# Fitting a nanobody to the loops of a Staphylococcus ligase

How does a binder grip a surface made largely of polar side chains and exposed backbone? Those groups are already comfortable in water, so burying them usually calls for replacement partners. That was the problem posed by this site on Staphylococcus O-succinylbenzoic acid-CoA ligase, where loops lay beside a helix and strands carrying charged residues.

The target sequence, possibly one domain of the enzyme: MVGENIYPYQIESIAKQYTTIEDALCIGIKDDVWGEVPCLYYVAQEEIQELDLKDYLEQHLAKYKVPKVYRRVQALPYTSTGKLQRNQFKS

The starting nanobody: QVQLVESGGGSVQAGGSLRLSCAASGRTISDYHMAWFRQAPGKERENVAVITRLSGRTYYAESVKGRFTISRDNAKNTVYLQMNSLKPEDTAVYYCAAVRYAQGDYPEPETYDYWGQGTQVTVSS

Structures and binding effects alike were computed, not measured. Numbering runs sequentially along each chain and follows no antibody scheme. Every substitution was in the binder, and each candidate was compared with the parent sequence, the best design up to that point.

## The footprint of the CDR loops

The first candidate, Arg53Lys + Tyr59Lys + Tyr106Arg, made predicted binding far weaker. In the parent, Arg53 hydrogen-bonded to the backbone of target Thr19 and Ile21, and Tyr59 rested on target Tyr78, Ser80, Thr81 and Gly82. Binder Tyr106 hydrogen-bonded to target Asp23 and packed against Tyr78 and Gly82. With both rings gone, no reliable complex emerged, though no single substitution could be blamed.

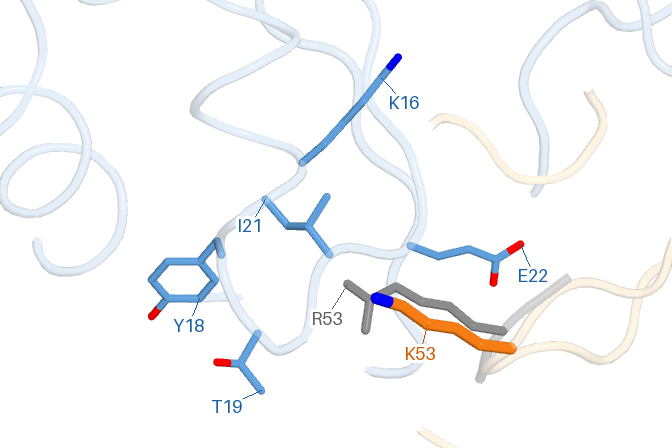
Arg53Lys, overlaid on the parent's pose near target Lys16, Thr19, Ile21 and Glu22, with the old side chain gray, the new one orange and target residues blue. Dashes in these pictures mark polar contacts in a single prediction; only those that persist from model to model count as bonds in the text.

In the Arg53Leu + Ser55Lys + Tyr59Leu variant, modelled recognition of the target was much poorer than in the parent. Binder Ser55 had hydrogen-bonded to target Glu22. Lysine offered a complementary charge there, but with hydrogen-bonding and aromatic groups removed at the other two positions, the nanobody found no convincing placement.

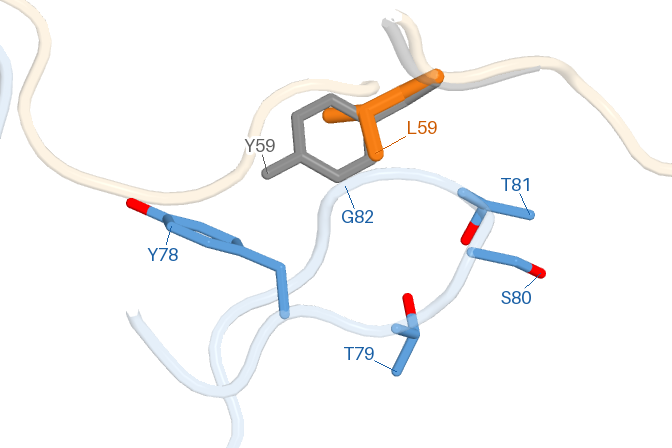
Tyr59Leu, overlaid on the parent's pose beside target Tyr78 through Gly82.

Once His33Lys + Tyr59Thr + Ala102Asp was introduced, the nanobody became a far weaker predicted binder. His33 had only grazed target Glu22, while Ala102 had used its backbone to hydrogen-bond to target Lys16. The binding geometry became uncertain, and the effect of the new charges could not be separated from the loss of the Tyr59 ring.

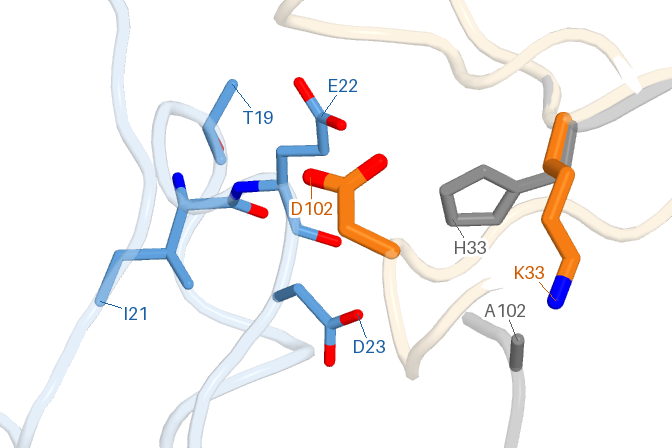
Ala102Asp and His33Lys, overlaid on the parent's pose with target Thr19, Ile21, Glu22 and Asp23.

## CDR2 against the target's loops

For Leu54Ala, the computed consequence was clear: binding worsened sharply. Binder Leu54 had packed against target Thr20 and Glu22, and the alanine version yielded no dependable pose. Even polar residues have carbon surfaces to cover, and a methyl group was probably too short to reach them.

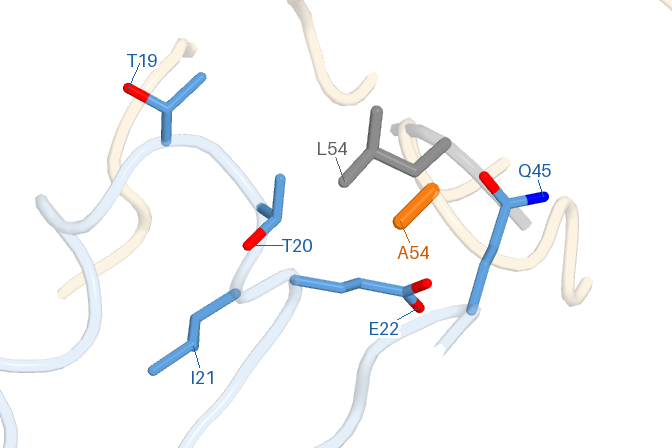
Leu54Ala, overlaid on the parent's pose near target Thr20, Glu22 and Gln45.

Tyr59Asp made predicted binding much weaker. It exchanged the broad ring lying on the target's Tyr78–Gly82 loop for a small carboxylate, and no credible complex remained. As a lone substitution, it suggested that this loop needed covering by a larger, less polar group.

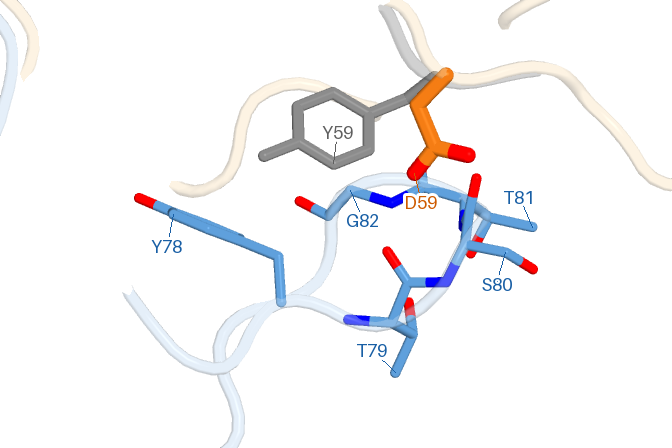
Tyr59Asp, overlaid on the parent's pose beside target Tyr78 through Gly82.

## CDR3 beside target Lys83

In the Pro107Asp variant, modelled recognition improved over the parent. Proline had packed against target Gly82 and Lys83. Aspartate kept the Lys83 packing and added a salt bridge to it, and binder Glu108 formed one too. Pairing the lysine's positive charge was the likely benefit, and this candidate became the parent sequence.

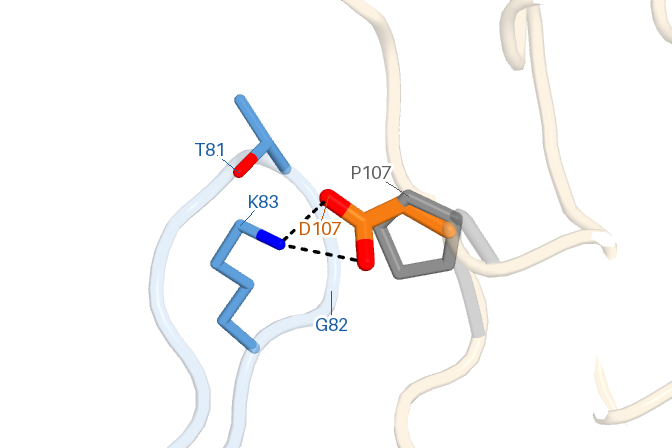
Pro107Asp beside target Thr81, Gly82 and Lys83.

With Asp107Thr introduced, the nanobody became a much weaker predicted binder. Neutral threonine could not reproduce the salt bridge to target Lys83, and the complex could no longer be placed reliably. Since proline had been neutral too, threonine's branched shape may have added to the cost.

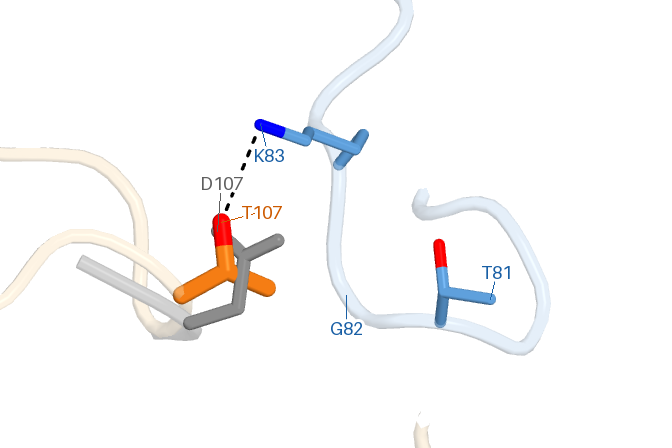
Asp107Thr beside target Thr81, Gly82 and Lys83.

## Around target Glu22 and the nearby helix

Next came Arg53Ile, and computed binding worsened greatly. Isoleucine packed on target Glu22, and binder Arg57 gained contact with target Ala75, but arginine's hydrogen bonds to the backbone of target Thr19 and Ile21 disappeared. A patch of backbone carbonyls and an acid plausibly preferred a long, positive side chain to a branched hydrocarbon.

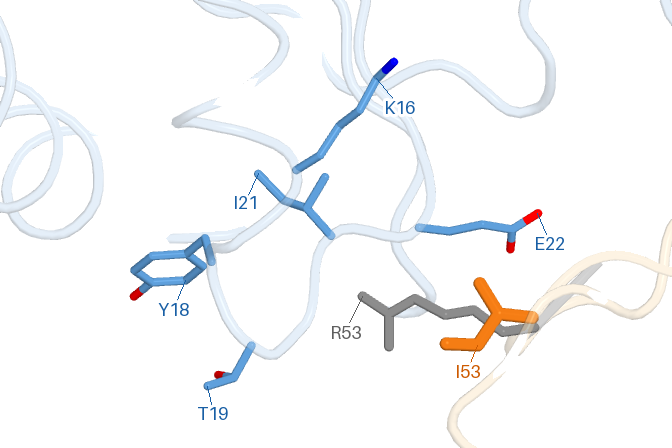
Arg53Ile near target Lys16, Thr19, Ile21 and Glu22.

Leu54Gly made predicted binding weaker. Glycine only brushed target Glu22 and Gln45, and the nanobody shifted, losing the hydrogen bonds from its Thr52 to target Glu22 and its Arg53 to target Thr19. Leucine's bulk apparently helped seat its neighbours, although the contacts did not explain why glycine cost less than alanine.

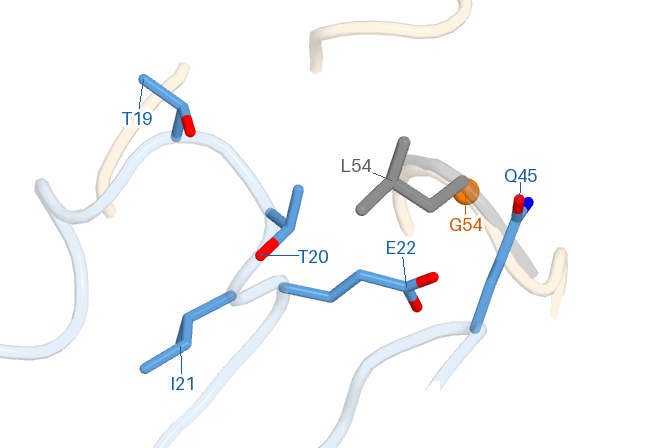
Leu54Gly near target Thr20, Glu22 and Gln45.

In the Thr52Asn + Arg57Thr + Tyr101Gln variant, modelled recognition was far poorer. The parent had hydrogen bonds from Thr52 to target Glu22 and from Arg57 to the backbone of target Gln74, while Tyr101 lay against Lys16 and Gln17 on the target helix. The replacements were all polar, yet gave no trustworthy pose, and their individual effects remained unknown.

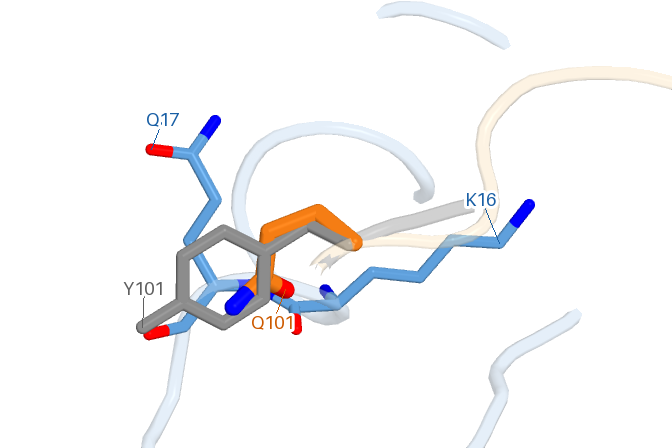
Tyr101Gln, overlaid on the parent's pose beside target Lys16 and Gln17.

Once Arg53Tyr was introduced, the nanobody became a far weaker predicted binder. Tyrosine kept a hydrogen bond to the backbone of target Ile21, lost the one to Thr19 and packed on Glu22. Binder His33 and Leu54 also gained contacts with that glutamate. These additions did not account for the drop, which might have reflected the missing positive charge.

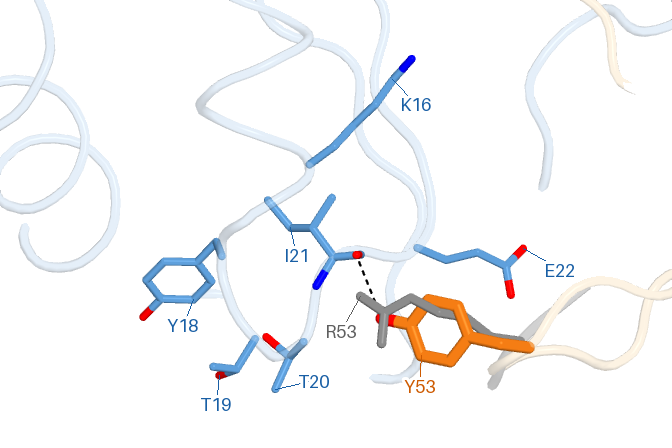
Arg53Tyr near target Lys16, Thr19, Ile21 and Glu22.

## The charged side chains of target Lys83 and Glu22

As for Asp107Ser, computed binding worsened. Serine made only glancing contact with target Thr81, Gly82 and Lys83, leaving no salt bridge at this position, and binder Tyr106 lost its packing on target Gly82. The penalty was milder than threonine's, but a hydroxyl again seemed a poor stand-in for a carboxylate.

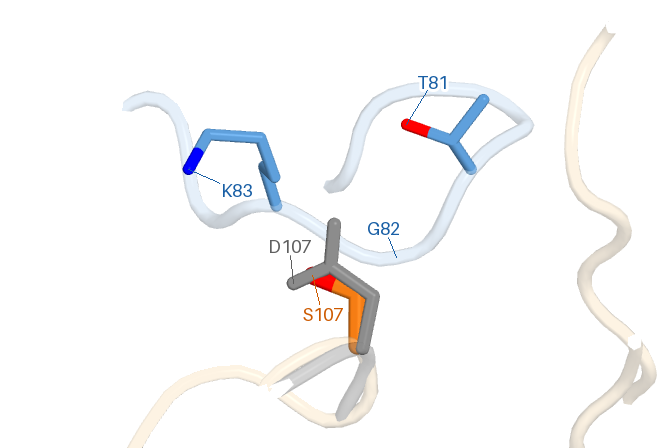
Asp107Ser beside target Thr81, Gly82 and Lys83.

Ser55Thr made predicted binding stronger. Threonine preserved serine's side-chain and backbone hydrogen bonds to target Glu22 and also packed against it. Binder His33 and Thr52 gained packing on the same glutamate and Leu54 a backbone hydrogen bond, although Tyr106 lost its packing on target Gly82. The extra methyl probably tightened the fit without sacrificing the hydroxyl. Thr55 joined Asp107 in the parent sequence.

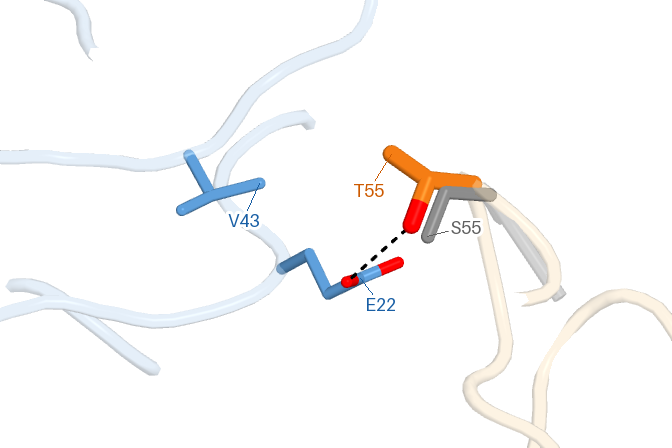
Ser55Thr beside target Glu22 and Val43.

## CDR2 from position 53 to 59

In the Tyr59Lys variant, modelled recognition was much poorer than in the parent. No well-defined complex formed without the ring that had covered the target's Tyr78–Gly82 loop. Lysine had length, but its flexible, charged chain presumably could not supply the same flat surface.

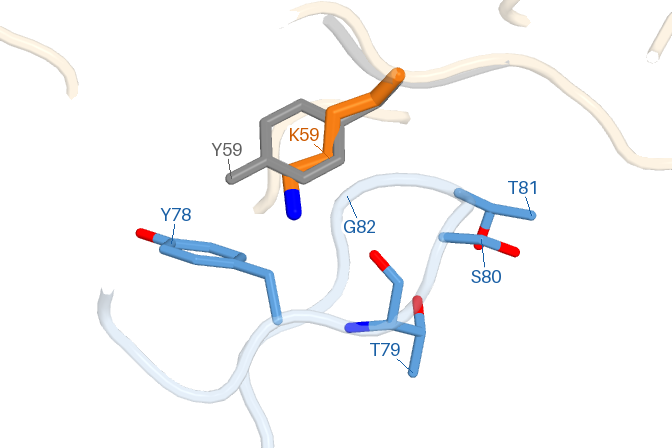
Tyr59Lys, overlaid on the parent's pose beside target Tyr78 through Gly82.

With Arg53Asp in place, the nanobody became a far weaker predicted binder. Arginine had donated hydrogen bonds to the target backbone, whereas the aspartate variant had no reliable pose. A negative charge near those carbonyls and target Glu22 was likely repulsive.

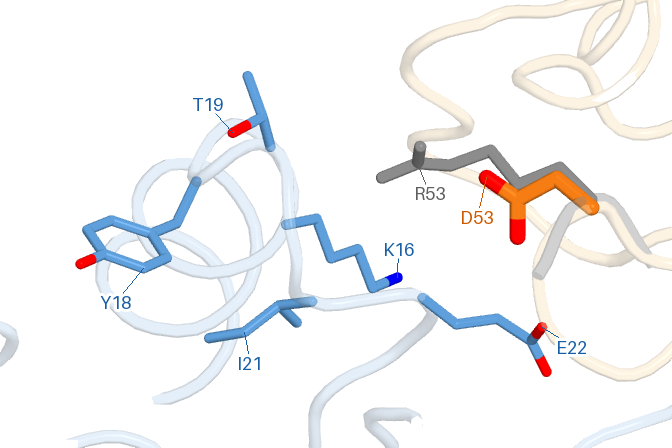
Arg53Asp, overlaid on the parent's pose near target Lys16, Thr19, Ile21 and Glu22.

For Arg53Lys + Leu54Ile + Tyr59Phe, computed binding improved. Lys53 kept the positive charge but gave up arginine's hydrogen bonds, only skimming target Lys16, Ile21 and Glu22. Ile54 packed on target Thr20, Glu22 and Gln45, as leucine had in the parent, keeping the backbone hydrogen bond to Glu22 but not to Gln45. Phe59 covered the same target residues as tyrosine, suggesting the hydroxyl was dispensable.

Elsewhere, binder Arg57 moved its hydrogen bond from the backbone of target Gln74 to that of Leu76 and packed on target Tyr78. Binder Tyr106 regained its packing on target Gly82, while Gln103 lost a bond to the backbone of target Ser13. No substitution could be credited alone, and all three were carried forward.

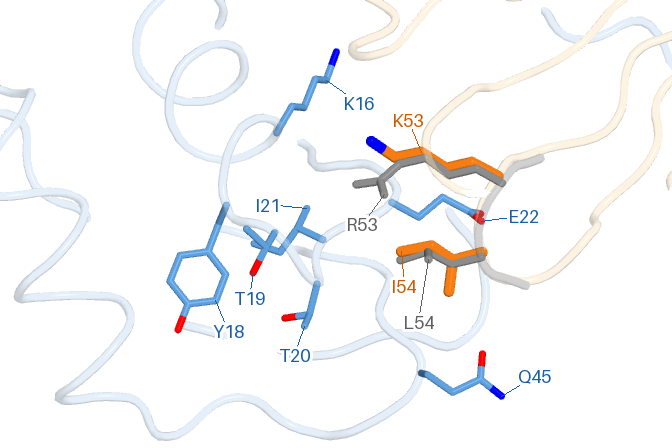
Leu54Ile and Arg53Lys near target Lys16, Thr20, Ile21, Glu22 and Gln45.

## What this target wants from a binder

The best design carried Arg53Lys + Leu54Ile + Ser55Thr + Tyr59Phe + Pro107Asp. It had a confidently modelled interface and was predicted to bind far better than the starting nanobody.

Its sequence: QVQLVESGGGSVQAGGSLRLSCAASGRTISDYHMAWFRQAPGKERENVAVITKITGRTFYAESVKGRFTISRDNAKNTVYLQMNSLKPEDTAVYYCAAVRYAQGDYDEPETYDYWGQGTQVTVSS

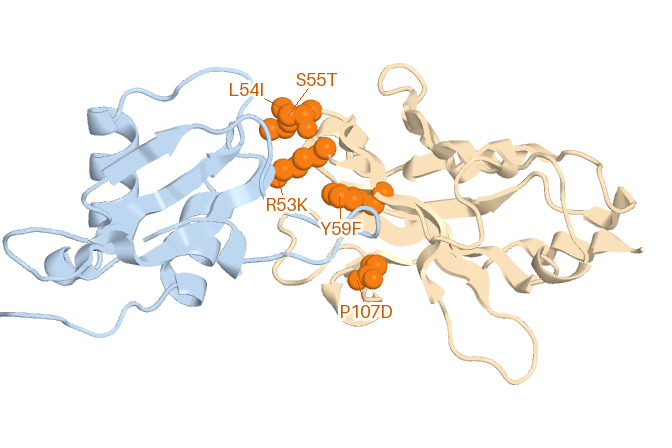
The final complex, with the target pale blue, the binder pale orange and side chains that differ from the start as orange spheres.

The predictions favored enclosing target Glu22 with hydroxyls and close packing, supplied by binder Thr52 and Thr55, alongside a bulky aliphatic residue, leucine or isoleucine, at 54. They favored an aromatic ring at binder position 59 over the target's Tyr78–Gly82 loop, and aspartate at 107 to pair with target Lys83 together with binder Glu108. At binder position 53 they favored a long, positive side chain, though lysine was accepted only in combination.

Binder Arg57, Tyr101, Ala102 and Tyr106 also carried contacts, but were never changed alone, so their requirements remained less certain. The predictions argued against shrinking position 54, replacing the ring at 59 with a charged group, putting isoleucine, tyrosine or aspartate at 53, and trading the acid at 107 for a hydroxyl.